# Fitting a minibinder to a hydrogenase maturation protease

A phenylalanine sits on a helix of the hydrogenase maturation protease from Candidatus Hadarchaeia. Together with a nearby loop and a second helix bearing leucines, it forms the site for a 93-residue minibinder.

Target sequence: MSERKLVVGLGNILLKDEGVGVRCVELLRSRNLNQDVKIVDGATMGFDLLEEMRGFDRVVLVDAVDMGKEPGYIASFGAEELLKVAGGKKFSLHEFNLVDVIQLGKKLGYPMDKVRIVGIQPAEVGWGSRLSKIIEEKLPELAGRVLREISD

Starting binder: SNGKTLEERKEELKEKLEEQIEKFKEYLSEEVQEELKEIIDDFLGDEEKDLSEEFLEDMFKAVFNIIFDNITGHPEAYLQLLKNIQNIFVSFL

Here is the predicted structure of the unmutated complex.
Amino acid sequence: MSERKLVVGLGNILLKDEGVGVRCVELLRSRNLNQDVKIVDGATMGFDLLEEMRGFDRVVLVDAVDMGKEPGYIASFGAEELLKVAGGKKFSLHEFNLVDVIQLGKKLGYPMDKVRIVGIQPAEVGWGSRLSKIIEEKLPELAGRVLREISD
Amino acid sequence: SNGKTLEERKEELKEKLEEQIEKFKEYLSEEVQEELKEIIDDFLGDEEKDLSEEFLEDMFKAVFNIIFDNITGHPEAYLQLLKNIQNIFVSFL
């Protein structure tokens, strides 16, 4: 049985560049990619996302991440690196974001060493259904980084 | 409101949360169960507060954090409890 691989897009498509993770997985799905990788929009899954992740040997999460870099900066990191940047719990009534996934997964004993994050620095945040031009132009590069992370 | 008074809505929220504490009691120490009941009473006993979104968010975080900080294994049970708690609060928005 080959390694089971999952790509999850996170974020909120109603908040401009915070929708980039979802837009990235939409792009990946449209490219008719390798059938050995499951690609999901995780933005609406809430707590069910953690149960989904348990079925996979490798998980890549893609989302907007405020890294203090120039807009469109792309980086890959592990769960421990993310927690050093992002800090504590952020649970809310309305969203289950990247930090929530990592913090709750760790607390519940899920093996986070199988999880990689591909983050992109947002340019614009706030109400709006469209990505900023800068971030939209970066989608192909972001998707390429996600594919490299899930292939290793 | 849904034709219900504020007191009726607070009582409903309390009942739903306490039903979850009872349903999952075998996973929660007696101390955690008591802490949850106390925080629920503290929040809902404030007669000067309504069930605004800000109030529900604050109360949710308090309840959620007590459960989260006391997770003792049993990932499926705790995940379901946390999911149920969130769904209850969302239903009051």

All structures and outcomes here are computed predictions of the interface, not measurements. Each round mutates the binder's parent sequence, the best design so far. Binder helices 3 and 4 face target F47, the loop around target L93, and target L104 and L108. Both chains start with a leucine at position 93.

## The two contact helices

What does L56E/F68H/L79F/L82M do? Binder L56 grazes target L93, F68 lies against target F91, L104 and their neighbours, and L79 and L82 share target F47. The modelled interaction gets much weaker, with no reliable placement of the binder. Disturbed hydrophobic packing is plausible, but no single mutation can be blamed.

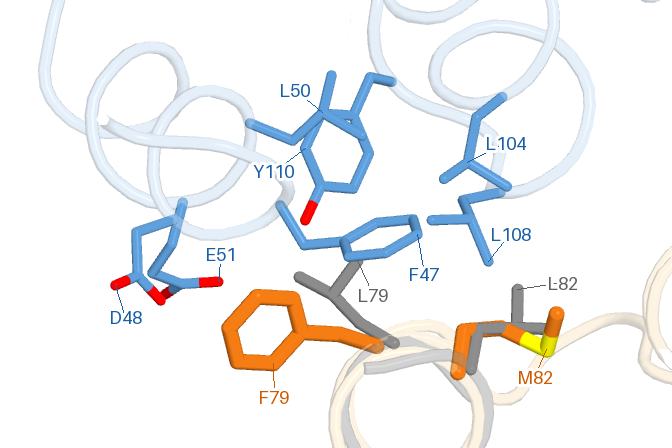
L79F/L82M laid onto the parent's pose near target F47, L104 and L108, with old side chains gray, new ones orange and target residues blue. Only one of the repeated predictions is pictured each time, with dashes for its possible hydrogen bonds; the discussion ignores those that don't recur across predictions.

How about E76K/Q86K/F89L? Binder E76 has no lasting partner, Q86 touches target F47 and hydrogen-bonds to the target S92 backbone, and F89 meets target L93. Predicted binding is sharply reduced, and the pose is uncertain. Lysine may be a poor substitute in that hydrogen bond.

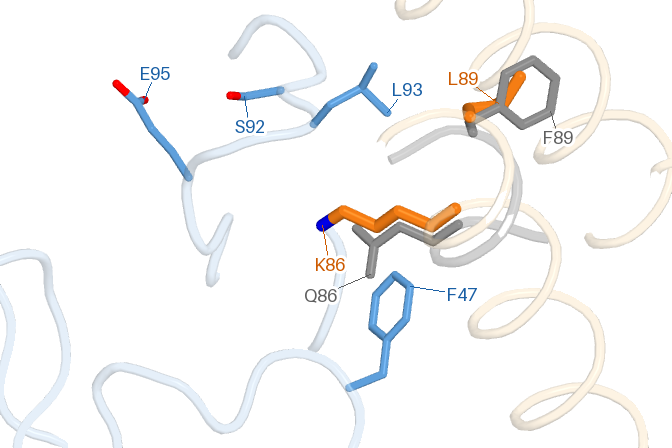
Q86K/F89L beside target F47, S92 and L93.

What follows from F64Q/F68H/D69H/I71V? Both phenylalanines touch target F91, D69 forms a salt bridge with target K89, and I71 rests on target K107 and L108. This variant is predicted to bind far more weakly. It finds no convincing pose, perhaps because two large hydrophobic groups turn polar at once.

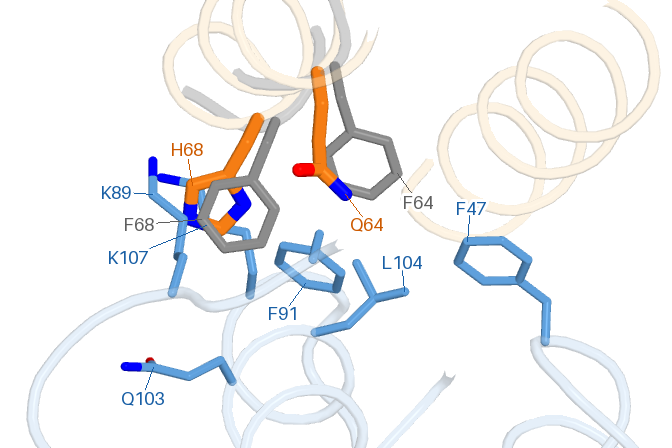
F68H/F64Q laid onto the parent's pose near target F47, F91 and L104.

And F68Y/D69E/L93E? This changes the same ring at 68, the partner of target K89, and the binder's terminal leucine, which touches target L93 and H94. Predicted binding is improved, making this the parent sequence. Binder Y68 keeps much of the ring's packing and hydrogen-bonds to the target Q103 backbone, a possible source of the gain. Binder E69 loses the salt bridge, E93 replaces E53 in bonding to target H94, and binder Q86 gains a bond to the target L93 backbone.

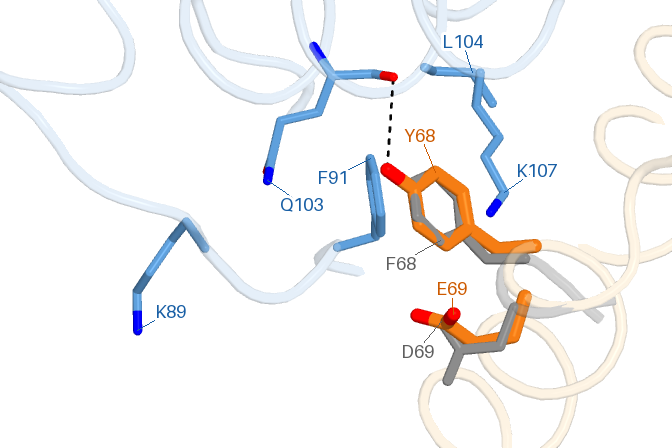
F68Y/D69E among target K89, F91, Q103 and K107.

## Between the target's loop and helices

Does K37F/F60Y/T72N matter? Of these, only F60 steadily contacts the target, at S92 and L93. Predicted binding is essentially unchanged, so the parent sequence stays. Tyrosine keeps the same partners, and the other two positions still have none.

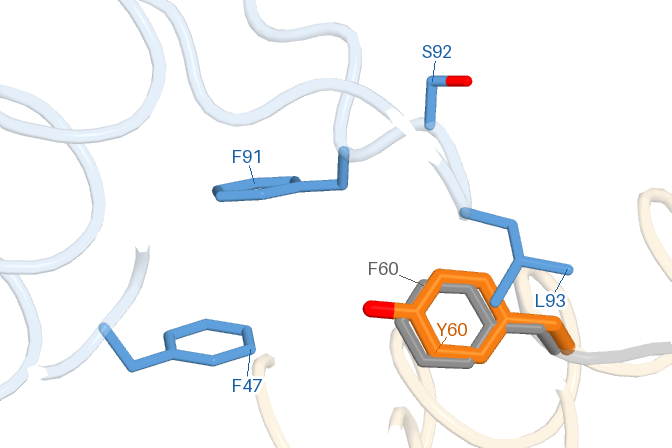
F60Y next to target S92 and L93.

What happens with K61R/E76V/L79A? Binder K61 sits near the like-charged target K90, E76 now pairs with target R54, and L79 nestles among target F47, L50, E51 and L108. The modelled interaction gets weaker. Binder R61 bonds to the target K90 backbone, but the salt bridge goes, A79 hardly reaches the surface, and L82 leaves target L104. These losses probably outweigh the new bond.

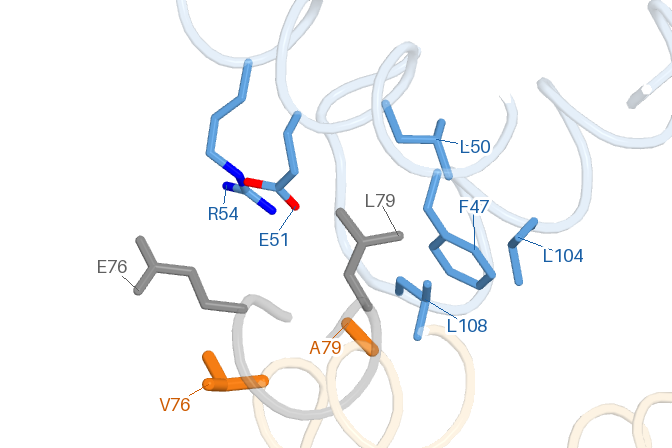
L79A/E76V facing target F47, R54 and L108.

How does F60Q/K61Y/F64T/E76Y fare? Besides the residues near target K90 and R54, it replaces the rings lying on target S92 and L93 and on target F47 and F91. It is predicted to impair binding severely. No dependable pose emerges, possibly because glutamine and threonine cover less hydrophobic surface.

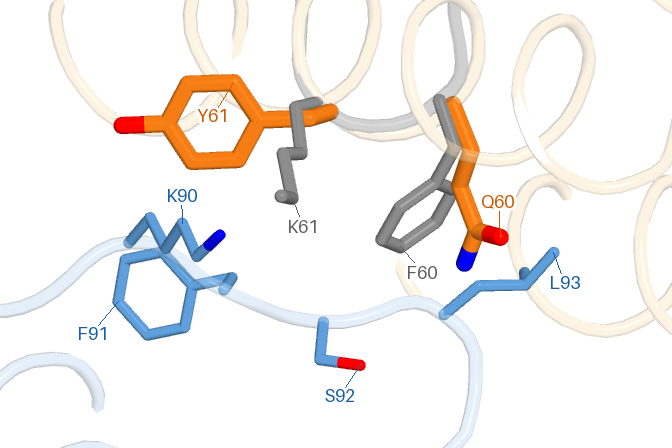
K61Y/F60Q laid onto the parent's pose along target K90 to L93.

What of Y68R/E76N/Q86L? Binder Y68 and Q86 combine packing with hydrogen bonds to the target backbone, while E76 pairs with target R54. Predicted binding is greatly reduced, leaving the placement unresolved. One possible cost is putting arginine beside the positive target K107.

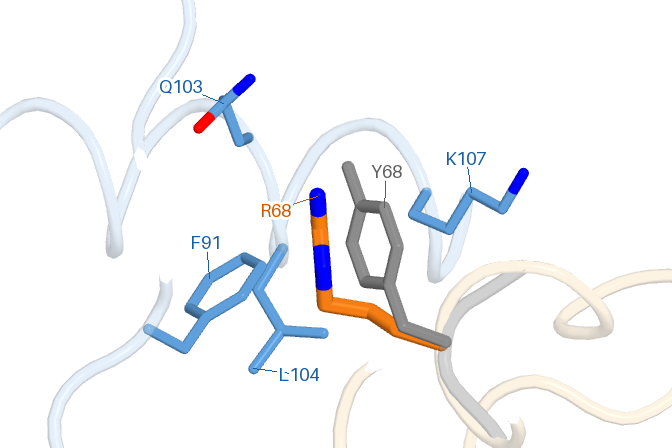
Y68R laid onto the parent's pose near target Q103, L104 and K107.

Where does M59L/K61R/Q86I/E93L lead? Binder M59 lacks a steady contact, K61 neighbours target K90, and Q86 and E93 hydrogen-bond to target L93 and H94, respectively. The variant is predicted to bind more weakly. Binder R61 bonds to the target F91 backbone, I86 touches target F47 and F96, and the terminal leucine meets target L93, which binder V90 leaves. Isoleucine's side chain cannot hydrogen-bond, which may contribute.

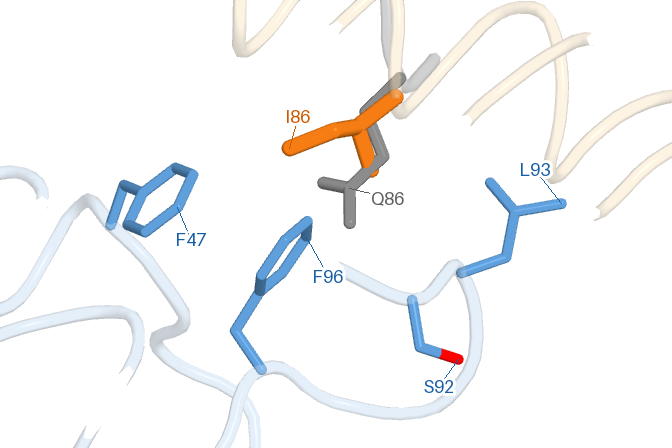
Q86I near target F47, L93 and F96.

What comes of F64M/K83R/E93A? Binder F64 touches target F47 and F91, K83 lies on target F47 while pairing with D48, and binder E93 bonds to target H94. The modelled interaction gets far weaker. Binder M64 keeps its partners, R83 leaves target F47 but bridges to target D48 and E51, and binder E53 takes over the bond to target H94. These contacts do not explain so large a drop.

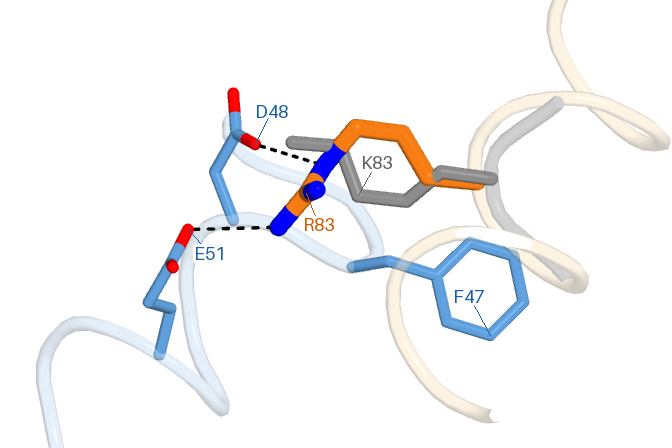
K83R with target F47, D48 and E51.

How does the interface respond to F60I/K61E/L82I? Binder F60 and K61 face the target loop, and L82 spans target F47 and L104. Predicted binding is much reduced, with no trustworthy pose. Glutamate should suit target K90, so the isoleucines, which branch close to the backbone, may be the poorer fit.

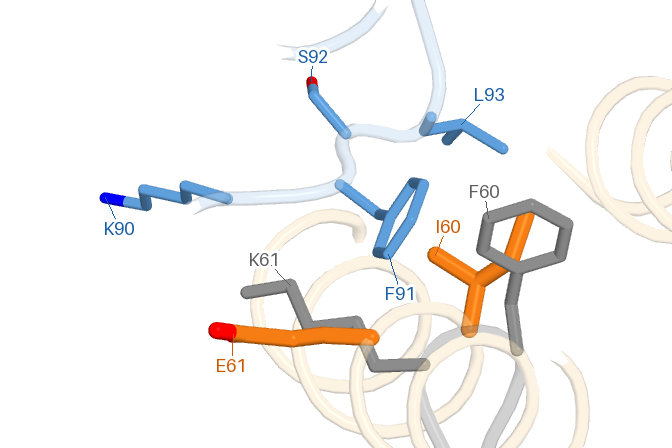
F60I/K61E beside target K90, S92 and L93.

What about Y68N/I71W/P75V/K83N? The first three positions line the target helix from Q103 to L108, while binder K83 pairs with target D48. The result is predicted to bind much more weakly, and its position is unclear. Losing a ring and a salt bridge while adding bulk at 71 could all contribute.

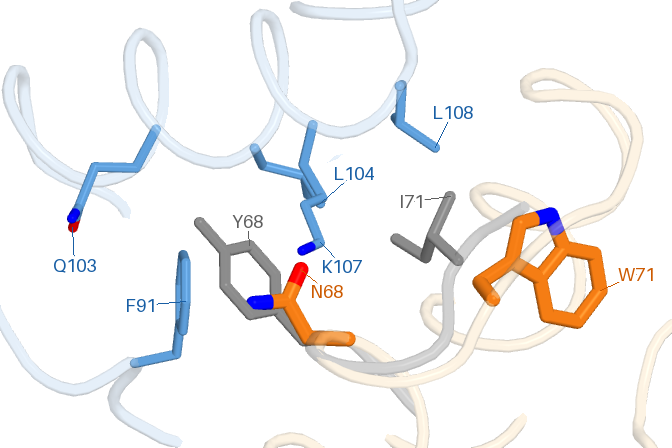
Y68N/I71W laid onto the parent's pose near target L104, K107 and L108.

And Y78E/L82R/E93D? Binder Y78 brushes target L108, L82 sits against target F47 and L104, and E93 bonds to target H94. These mutations are predicted to impair binding heavily, and no credible pose results. Burying arginine's charge in a hydrophobic patch is a likely penalty.

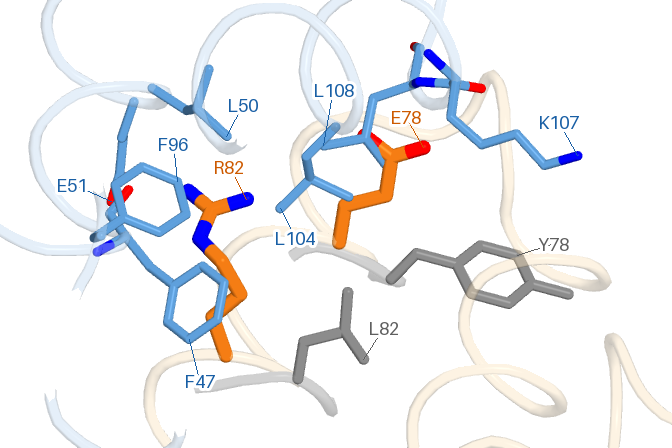
L82R/Y78E laid onto the parent's pose near target F47, L104 and L108.

## The target loop and the binder's tail

What does F60Y/K61R/L82F/E93L bring? Binder F60, K61 and E93 lie along the target loop from K90 to H94, while binder L82 touches target F47 and L104. The modelled interaction gets stronger, and this becomes the parent sequence. Binder R61 forms a salt bridge with target D100, Y60 reaches target F91, and F82 offers the same partners a larger surface. Binder L93 and E53 both meet target H94, although binder E76 loses its salt bridge and F64 and Y68 leave target F91. The other three mutations appear in earlier rounds without a gain, so L82F or the combination may be responsible.

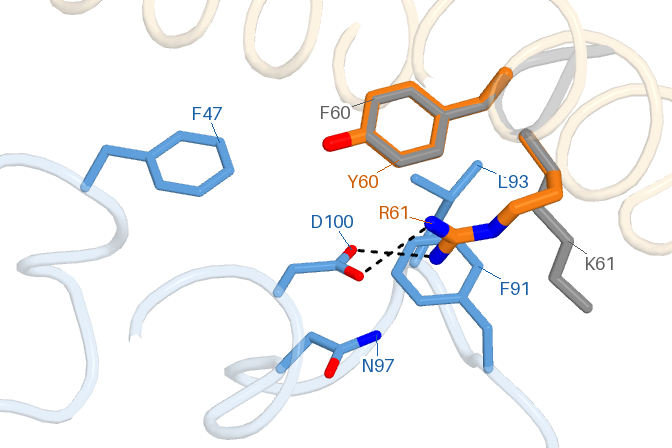
F60Y/K61R near target F91, L93 and D100, with the old binder laid onto the new pose.

How does E53P/I71V/L93F compare? Binder E53 bonds to target H94, I71 touches target K107 and L108, and the terminal leucine covers target L93 and H94. Predicted binding is reduced. Binder V71 and F93 keep their partners, but P53 loses contact, E57 leaves target F91 and P75 leaves target L108. Proline cannot supply glutamate's hydrogen bond, which may account for some of the drop.

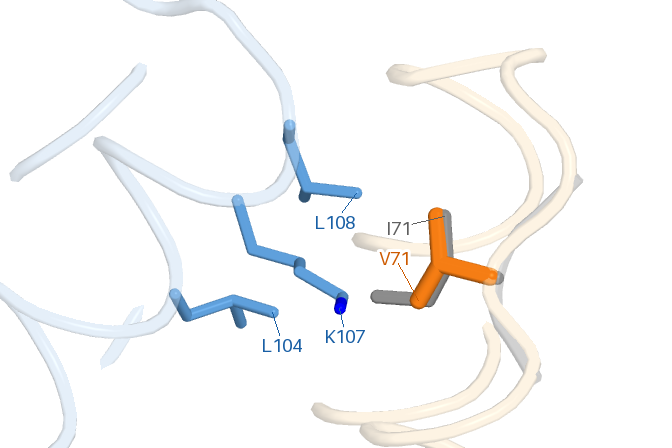
I71V against target K107 and L108.

What changes with Q86R/V90I/L93A? Binder Q86 now touches only target F47, V90 skims target L93, and the terminal leucine meets target L93 and H94. The variant is predicted to bind more tightly and is carried forward. Binder R86 stays on target F47, and I90 remains a glancing contact. Target L93 now lies against binder E53, L56 and A93, having left Y60 and F89. That repacking may help, though the contacts give no clear cause.

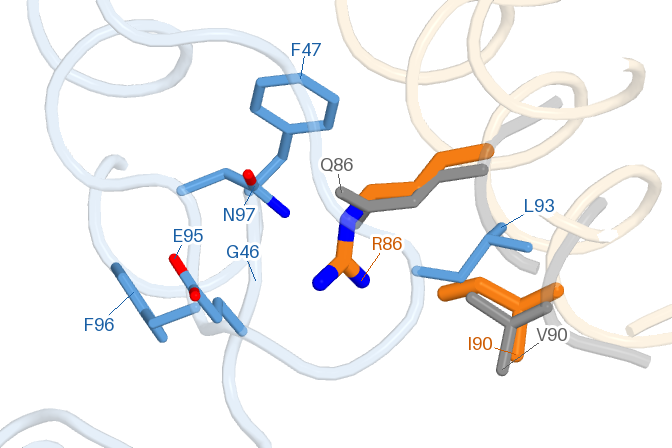
Q86R/V90I near target F47, L93 and F96.

## The whole interface

The best design combines F60Y/K61R/F68Y/D69E/L82F/Q86R/V90I/L93A. It has a confidently modelled interface and is predicted to bind far more tightly than the start.

Final binder: SNGKTLEERKEELKEKLEEQIEKFKEYLSEEVQEELKEIIDDFLGDEEKDLSEEFLEDMYRAVFNIIYENITGHPEAYLQLFKNIRNIFISFA

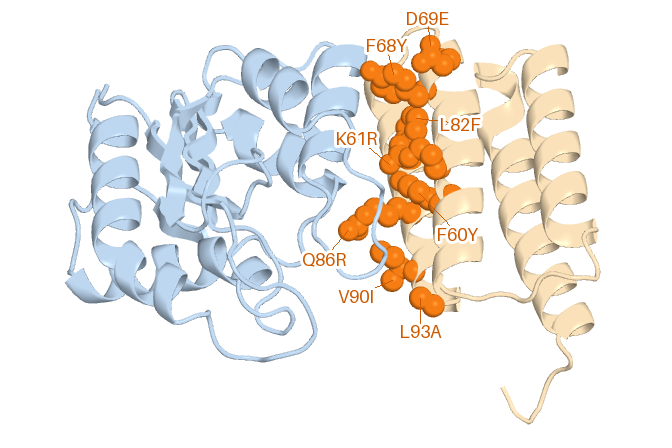
The final complex, with the target pale blue, the binder pale orange and side chains that differ from the start as orange spheres.

Because mutations come in groups, preferences at single positions are inferences. The predictions favor hydrophobic cover for target F47, L104 and L108, supplied by binder Y68, I71, P75, L79 and F82. They also favor aromatic rings at binder 60 and 64. Around this core, binder R61 and K83 pair with target D100 and D48, while binder E53 and E57 hydrogen-bond to target H94 and the L93 backbone. Binder 86 suits glutamine or arginine against target F47, and the terminal residue can be small, depending on its neighbours.

The predictions disfavor variants that replace the phenylalanine or tyrosine at binder 60, 64 or 68 with other kinds of side chain, shrink L79, put a charge at 82 or place proline at 53.